# Shaping a nanobody against the monooxygenase YdhR

The target was the bacterial monooxygenase YdhR: MFNTMETPMPATLLHIDFAFPGPWGSALAEACRDLAADIATEPGLRWKMWGEDPESGHASGEYLFDCREHAQRYLDKHLPRLAAFGATEVHARLFDINAPLSAATRAPVTA

The starting binder was a nanobody: QLQLQESGPGLVKPSETLSLTCTVSGGSITGNLAFWGWIRQPPGKGLEWIGDINLVGITHYNPSLENRVTISVDTSKNQFSLKLSSVTAADTAVYYCARRDFYGLDPGAFDVRGQGTLVTVSS

Here is the predicted structure of the unmutated complex.
């Protein structure tokens, strides 16, 4: 049984950034080891990039999800946890991936 | 295996400050995103959540106690502490230190706790 004509929907990029007092680097990796393992099993997640800027005290996550619905569900459950932990100045937004432009710059947005 | 051990005086006079320390072993306060907290059980009554703190110093307190409670963390000693001021006989209870994971938003939903220590408030 099979797909004959279906074009996949564009992947969804979830961007989150926030103020975070630390830790950073290897200390952040240690503190977040179990969280990273859990996020790796998130429904619809293809990958996440973890960003940090210790100089400004900000952290970020860039998540590639297979669709908006999965990205939105994750965001809805993750935001309260970030807030409870002490993250402030939280900004989050979903974007549809522009596949031709992303491919031209070798982004890993196909799966 | 993660272990939590309460320490501090078992007897406190009315109007004084109850002070307890929890020593964490088999794991590190800085090694996870958990909340480290205190609960108590007065004689013949249910468990009451007091509050918690995380590795960066964010605290949450039971609103009924918040004017008298201070929880602090000393990551260099792998310890956290409770101070409860202006105690009365109503504060007599078994006090437990405890850990709550990052994922739960219910402040009283701890997944690891210590053995408990009885603190009696008596003149």
């Amino acid at each position: 049984m099979f797909n004959t004509m279906e074009t996949p929907m564009p992947a969804t990029l979830l961007h989150i950034d926030f103020a975070f007092p630390g830790p950073w680097g290897s200390a952040l990796a240690e503190a977040c080891r179990d969280l990273a393992a859990d996020i790796a099993t998130e429904p619809g997640l293809r990958w996440k990039m973890w960003g940090e800027d210790p100089e400004s005290g900000h952290a970020s996550g860039e998540y590639l999800f297979d669709c908006r619905e999965h990205a939105q569900r994750y965001l809805d459950k993750h935001l309260p946890r970030l807030a409870a932990f002490g993250a402030t100045e939280v900004h989050a937004r979903l974007f549809d991936i522009n596949a031709p432009l992303s491919a031209a710059t070798r982004a890993p947005v196909t799966a | 295996q993660l272990q939590l051990q309460e320490s501090g005086p078992g007897l406190v006079k009315p109007s004084e400050t109850l002070s307890l320390t929890c020593t964490v072993s088999g794991g590190s306060i800085t090694g996870n995103l958990a909340f480290w907290g205190w609960i108590r059980q007065p004689p013949g009554k249910g468990l009451e959540w007091i509050g918690d703190i995380n590795l960066v110093g964010i605290t949450h307190y039971n609103p009924s106690l918040e004017n008298r409670v201070t929880i602090s963390v000393d990551t260099s000693k792998n310890q956290f502490s409770l101070k409860l001021s202006s105690v009365t006989a109503a504060d007599t209870a078994v006090y437990y230190c405890a850990r709550r994971d990052f994922y739960g938003l219910d402040p009283g939903a701890f997944d690891v706790r210590g053995q408990g220590t009885l603190v009696t408030v008596s003149s």

The site on YdhR combined a loop from Phe20 to Pro23, a helical stretch from Leu28 to Asp38, and another from Lys77 to Phe85, followed by Gly86. All three binding loops of the nanobody (CDR1, CDR2 and CDR3) met this surface. Residues are numbered sequentially along each chain, rather than by an antibody scheme.

Every structure and binding outcome here was computed, not measured. Each step made one or more swaps in the parent, the best design up to that point.

## Step 1: Positions 30, 32, 55 and 103

The binder received isoleucine in place of Thr30, serine in place of Asn32, tyrosine in place of Leu55 and isoleucine in place of Tyr103. Relative to the starting design, the set was predicted to favor complex formation.

In CDR2, Tyr55 stayed against target Phe85 and exchanged a contact with Pro23 for a hydrogen bond to the Gly22 backbone. In CDR3, Ile103 kept target Leu35, Asp38 and a backbone hydrogen bond to Arg81, while its packing shifted from Arg81 to Asp34. The CDR1 swaps made little contact. No single swap could be credited, and all four entered the new parent.

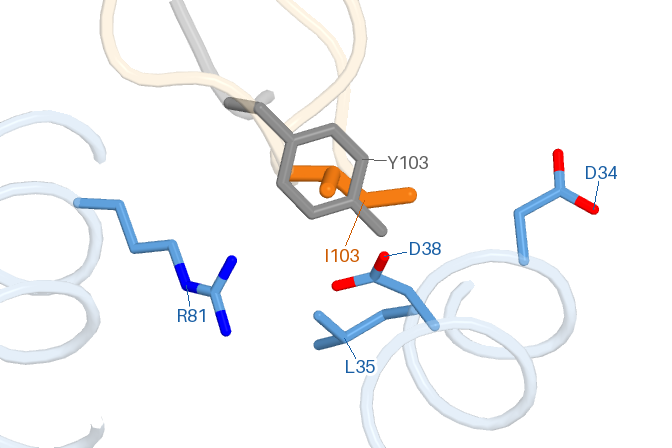
Isoleucine (orange) in place of Tyr103 (gray), with target Asp34, Leu35, Asp38 and Arg81 in blue. Throughout, dashed lines are the polar contacts of just the one model drawn; the description keeps to bonds found in a majority of the models.

## Step 2: Positions 32, 60, 102 and 103

Phenylalanine in place of Ser32, tryptophan in place of His60, glutamate in place of Phe102 and methionine in place of Ile103 were evaluated together, and the prediction was strongly unfavorable.

The variant could not be placed reliably on the target. In the parent, Phe102 lay among target Leu35, His78, Arg81, Leu82 and Phe85. Burying a carboxylate in that largely nonpolar pocket was plausibly costly, although the other swaps may have contributed.

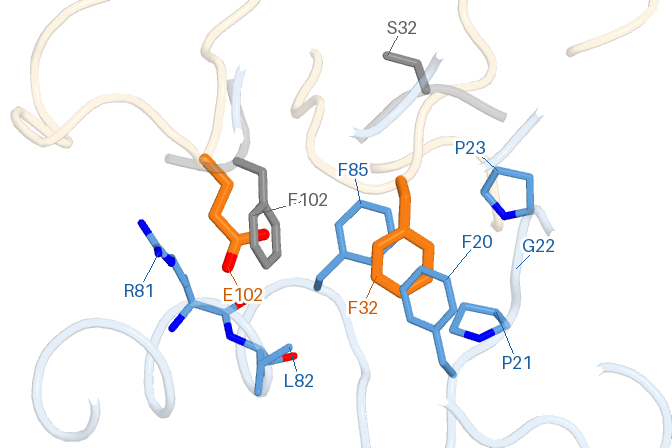
Phenylalanine in place of Ser32 and glutamate in place of Phe102, laid onto the parent's pose near target Phe20 to Pro23, Arg81, Leu82 and Phe85.

## Step 3: Position 58

Following the swap to valine in place of Ile58, predicted binding was essentially unaltered.

This CDR2 isoleucine had rested on target Gly86, whereas the shorter valine only grazed Ala84, Phe85 and Gly86. Binder Leu33 also lost target Ala31, and binder Tyr55 lost Phe85, at no evident cost. The parent kept Ile58.

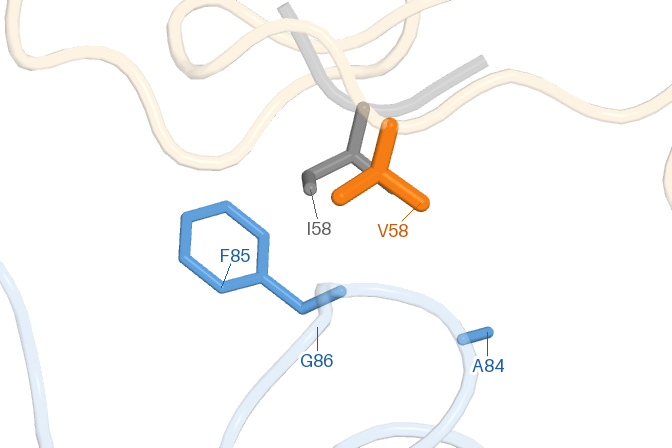
Valine in place of Ile58, beside target Ala84, Phe85 and Gly86.

## Step 4: Position 54

With proline in place of Asn54, predicted binding rose.

Proline kept the packing against target Phe85 but gave up asparagine's hydrogen bond to its backbone, and binder Leu105 lost contact with target Arg81. The contacts therefore did not explain the gain. Proline restricts the backbone and may have steadied CDR2 in a suitable shape. It was carried forward.

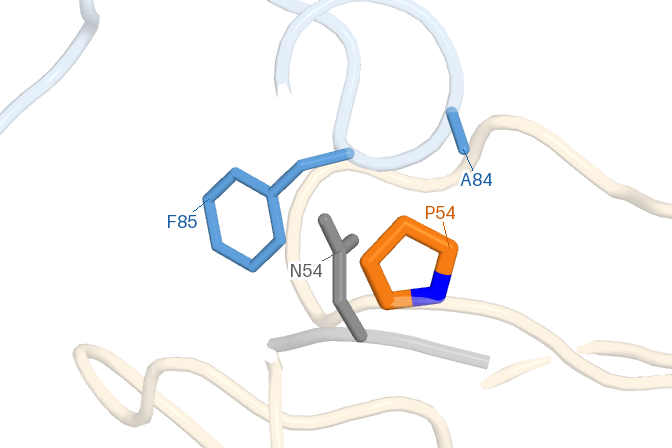
Proline in place of Asn54, beside target Ala84 and Phe85.

## Step 5: Positions 32, 33, 60 and 103

This step put asparagine in place of Ser32, phenylalanine in place of Leu33, asparagine in place of His60 and tyrosine in place of Ile103. The prediction pointed to a large loss in affinity.

No dependable model of the complex emerged. The swaps put at risk Leu33's packing against target Cys32 and Phe85, His60's hydrogen bond to target Ala84, and Ile103's fit along the target helix. Their effects could not be separated, and the parent stood.

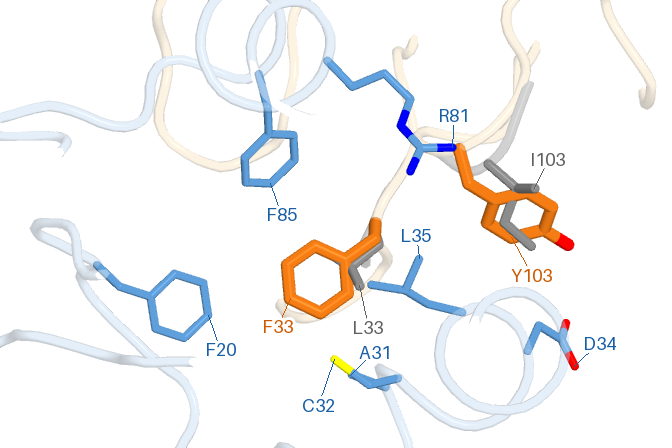
Tyrosine in place of Ile103 and phenylalanine in place of Leu33, with target Phe20, Cys32, Asp34, Leu35, Arg81 and Phe85.

## Step 6: Positions 31, 34, 56 and 58

The binder took arginine in place of Gly31, glycine in place of Ala34, tryptophan in place of Val56 and phenylalanine in place of Ile58. Relative to the parent, these were predicted to disfavor complex formation severely.

The bound arrangement was uncertain. Val56 and Ile58 had lain against target Pro21 and Gly86, respectively, where large rings may have lacked room, but the CDR1 swaps could equally have been responsible. None was kept.

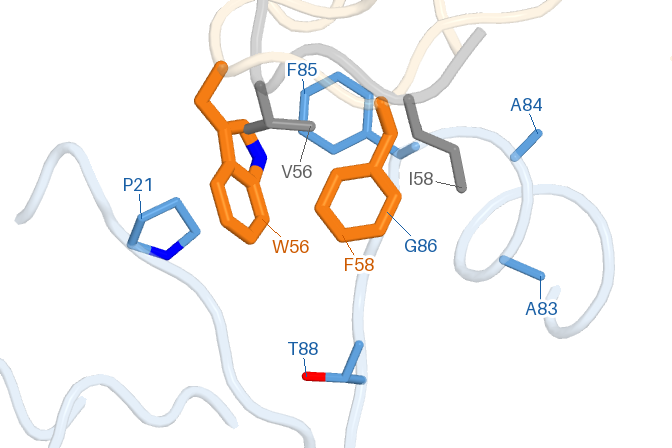
Tryptophan in place of Val56 and phenylalanine in place of Ile58, near target Pro21 and Ala83 to Gly86.

## Step 7: Position 35

Glutamine in place of binder Phe35 was assessed alone, and its computed effect on binding was strongly unfavorable.

The CDR1 ring had covered target Ala84 and Phe85. Glutamine kept Ala84 and hydrogen-bonded to its backbone, but lost Phe85, while binder His60 lost its own bond to Ala84. The new polar contact thus seemed merely to replace an old one, leaving the lost aromatic packing uncompensated.

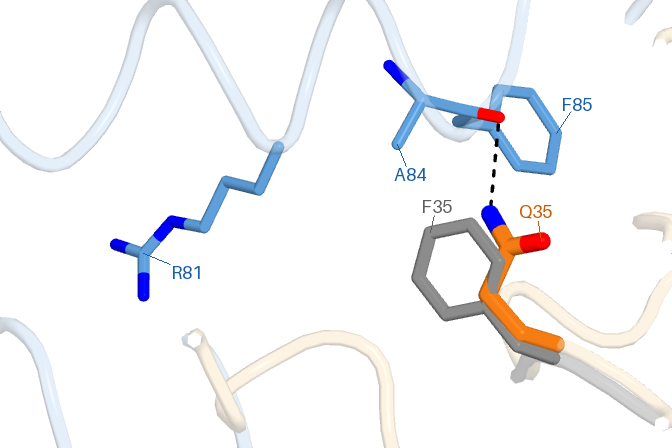
Glutamine in place of Phe35, with target Arg81, Ala84 and Phe85.

## Step 8: Positions 34, 55, 58 and 102

The binder swaps were glycine in place of Ala34, phenylalanine in place of Tyr55, threonine in place of Ile58 and arginine in place of Phe102. Following them, predicted binding was greatly reduced.

Without a trustworthy structure, the cause stayed open. Phenylalanine lacked the hydroxyl that presumably linked Tyr55 to target Gly22, and arginine would have brought positive charge into the pocket beside target Arg81. The parent was retained.

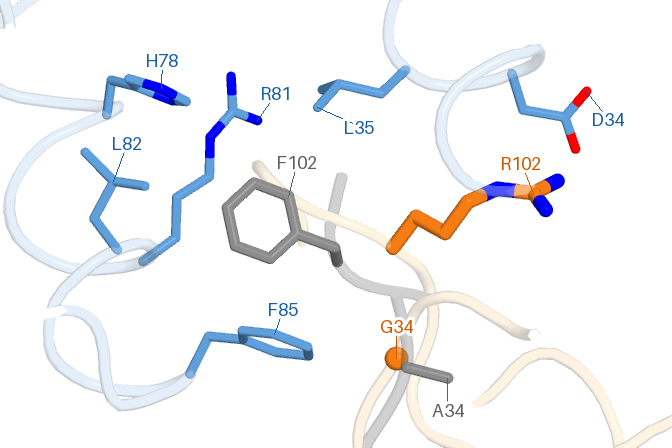
Arginine in place of Phe102 and glycine in place of Ala34, laid onto the parent's pose near target Leu35, His78, Arg81, Leu82 and Phe85.

## Step 9: Position 35

With tyrosine in place of binder Phe35, predicted binding fell.

Tyrosine preserved the packing against target Ala84 and Phe85 and added a hydrogen bond to the Phe85 backbone, so the contacts alone did not account for the decline. Stripping water from the hydroxyl may have cost more than the bond returned. Phe35 stayed, having outperformed both more polar replacements.

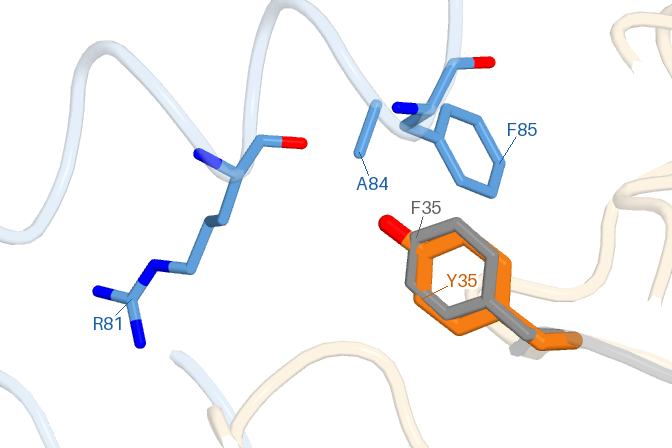
Tyrosine in place of Phe35, with target Arg81, Ala84 and Phe85.

## Step 10: Position 55

For arginine in place of Tyr55, the expected result was a large loss in affinity.

Tyrosine had both leaned on target Phe85 and hydrogen-bonded to the Gly22 backbone. The arginine variant found no convincing position on the target. A flexible, charged side chain was probably a poor substitute for a rigid ring on this nonpolar surface, and Tyr55 remained.

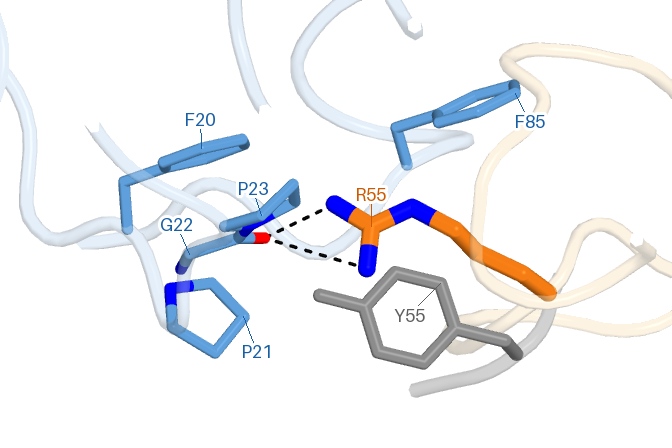
Arginine in place of Tyr55, beside target Phe20 to Pro23 and Phe85.

## Step 11: Position 33

Relative to the parent, tryptophan in place of Leu33 was predicted to favor complex formation.

From CDR1, leucine had reached target Cys32 and Phe85. Tryptophan kept both and extended to Phe18, Phe20, Leu28, Leu35 and Leu82, while binder Tyr55 gained target Pro21. The broad indole ring appeared to fill a hydrophobic cavity that leucine had left partly empty. This variant became the parent.

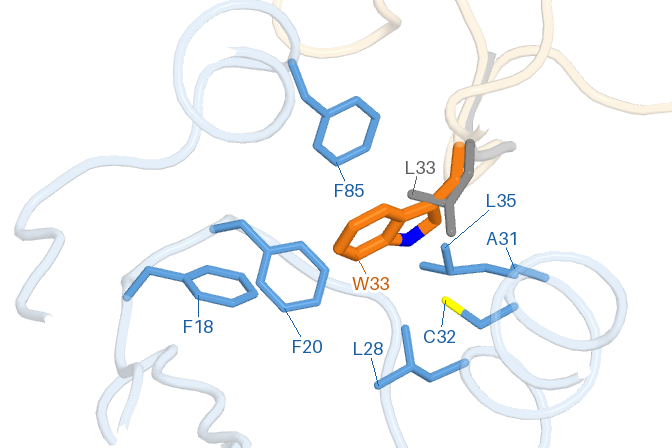
Tryptophan in place of Leu33, among target Phe18, Phe20, Leu28, Cys32, Leu35 and Phe85.

## Step 12: Position 33

Isoleucine in place of Trp33 was evaluated, and the predicted effect was unfavorable.

Isoleucine touched target Phe20, Ala31 and Phe85 but fell short of Phe18, Leu28, Cys32, Leu35 and Leu82. Binder Tyr55 also lost target Pro21. Hydrophobic character apparently needed sufficient reach to go with it, and Trp33 was kept.

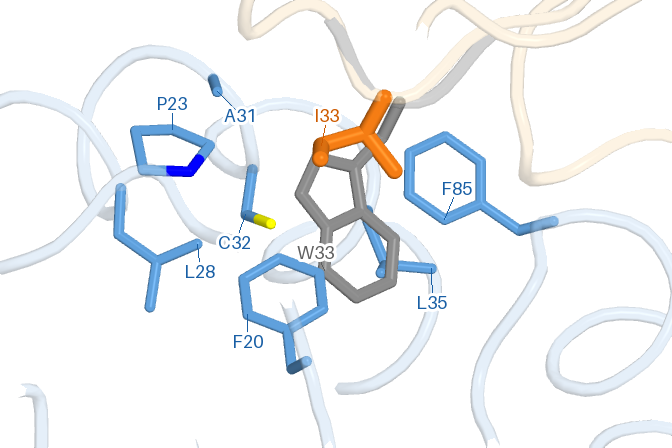
Isoleucine in place of Trp33, among target Phe20, Leu28, Ala31, Cys32, Leu35 and Phe85.

## Step 13: Position 56

Following the swap to asparagine in place of Val56, modeled binding was reduced.

In CDR2, valine had sat against target Pro21 and Gly86. Asparagine traded that packing for a hydrogen bond to the Phe85 backbone, and binder Ile58 picked up Gly86. As at binder position 35, a new hydrogen bond seemed worth less than a nonpolar fit, so Val56 stayed.

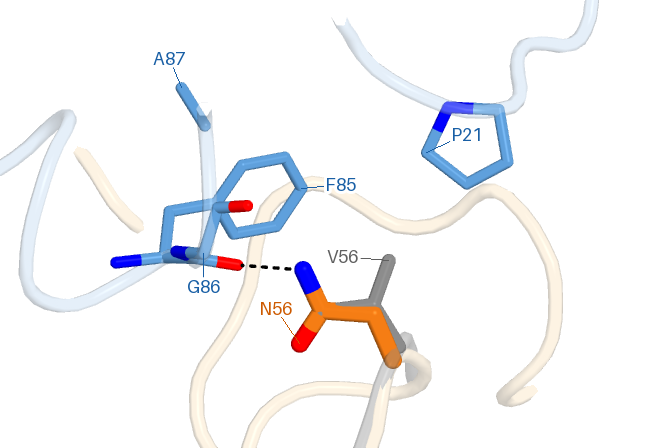
Asparagine in place of Val56, near target Pro21, Phe85, Gly86 and Ala87.

## Step 14: Position 31

With serine in place of binder Gly31, computed binding fell.

Glycine had only brushed target Gly22, Pro23 and Ala31, and serine still brushed the latter two, a difference too small to explain the result. CDR1 may have relied on backbone angles that glycine adopts most easily. The swap was dropped.

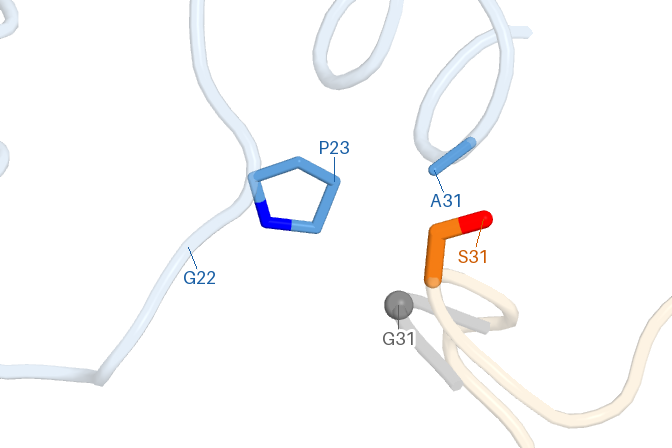
Serine in place of Gly31, near target Gly22, Pro23 and Ala31.

## Step 15: Position 103

Phenylalanine in place of Ile103 was predicted to bring a large loss in affinity.

The ring kept target Leu35 and Asp38 and added packing against Ile39 and Arg81, but lost Asp34 and the backbone hydrogen bond to Arg81. Elsewhere, binder Trp33, Tyr55 and Leu105 lost target Leu28, Pro21 and Lys77, respectively. Losses in every loop suggested that the bulkier side chain had shifted the whole binder. Ile103 was retained.

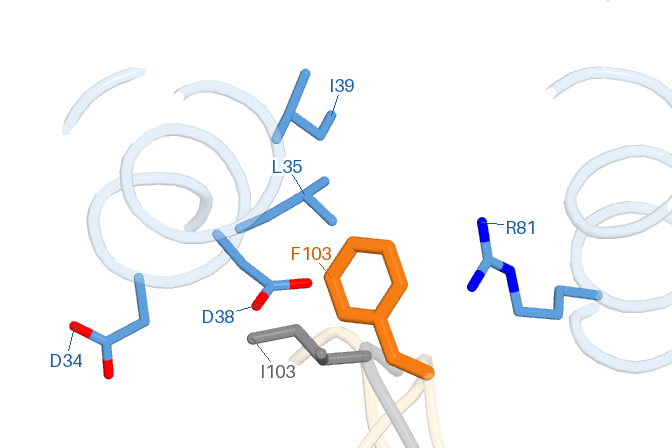
Phenylalanine in place of Ile103, with target Asp34, Leu35, Asp38, Ile39 and Arg81.

## Step 16: Position 102

Compared with the parent, tyrosine in place of Phe102 was predicted to disfavor complex formation strongly.

Although only a hydroxyl was added, the complex could no longer be modeled with confidence. The pocket formed by target Leu35, His78, Arg81, Leu82 and Phe85 probably offered that group neither room nor a partner. This agreed with the poor showing of the combinations containing glutamate or arginine here, and Phe102 stayed.

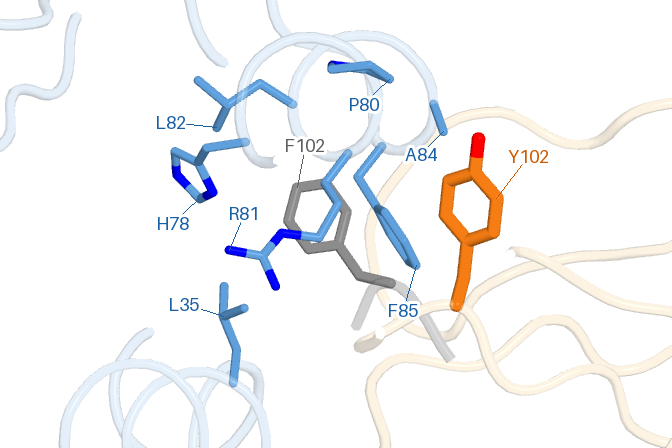
Tyrosine in place of Phe102, among target Leu35, His78, Arg81, Leu82 and Phe85.

## Step 17: Position 56

Alanine in place of Val56 was assessed, and the prediction was strongly unfavorable.

Alanine still met target Pro21 but no longer reached Gly86. Together with the asparagine result, this suggested that the position needed to span both, although the modest contact change did not fully explain so large a loss. The parent kept valine.

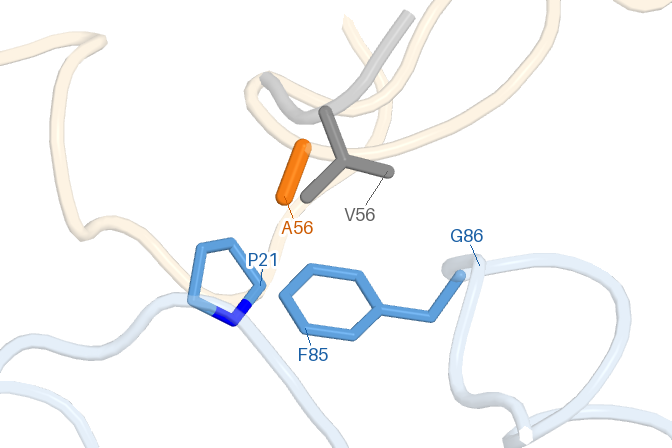
Alanine in place of Val56, near target Pro21, Phe85 and Gly86.

## What the target wants from a binder

The best design came from step 11 and was predicted to bind far better than the start. It carried Ile30, Ser32, Trp33, Pro54, Tyr55 and Ile103.

Its sequence was: QLQLQESGPGLVKPSETLSLTCTVSGGSIIGSWAFWGWIRQPPGKGLEWIGDIPYVGITHYNPSLENRVTISVDTSKNQFSLKLSSVTAADTAVYYCARRDFIGLDPGAFDVRGQGTLVTVSS

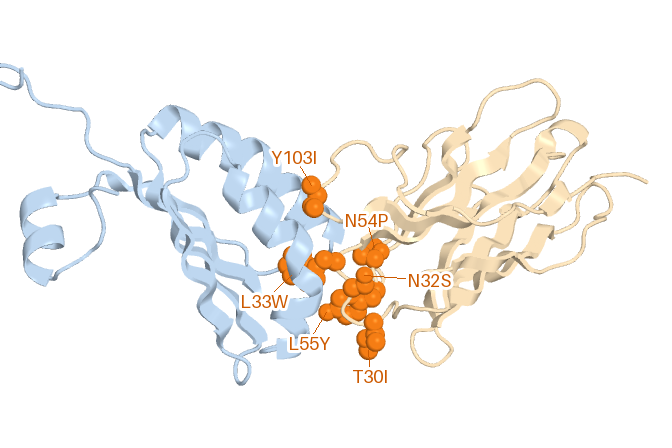
The final complex, with the target pale blue, the binder pale orange and the side chains that differ from the start as orange spheres.

The predictions favored a binder that surrounded target Phe85 with closely fitted, mostly nonpolar side chains. In CDR1, that meant tryptophan at position 33, reaching toward target Phe18 and Leu28, and phenylalanine at 35, over target Ala84 and Phe85. In CDR2, they favored proline at 54, tyrosine at 55 bonded to the target's Gly22 backbone, and valine at 56 spanning target Pro21 and Gly86. Binder His60 hydrogen-bonded to target Ala84 but was never varied alone. In CDR3, they favored phenylalanine at 102 between the helices, and isoleucine at 103 with its backbone bonded to target Arg81.

The predictions argued against polar replacements at binder positions 35, 56 and 102, even where these added hydrogen bonds. They also disfavored arginine at 55, smaller side chains at 33 and 56, phenylalanine at 103 and serine in place of Gly31, while position 58 tolerated trimming to valine. Extra bulk appeared to help only where the target had a cavity to receive it.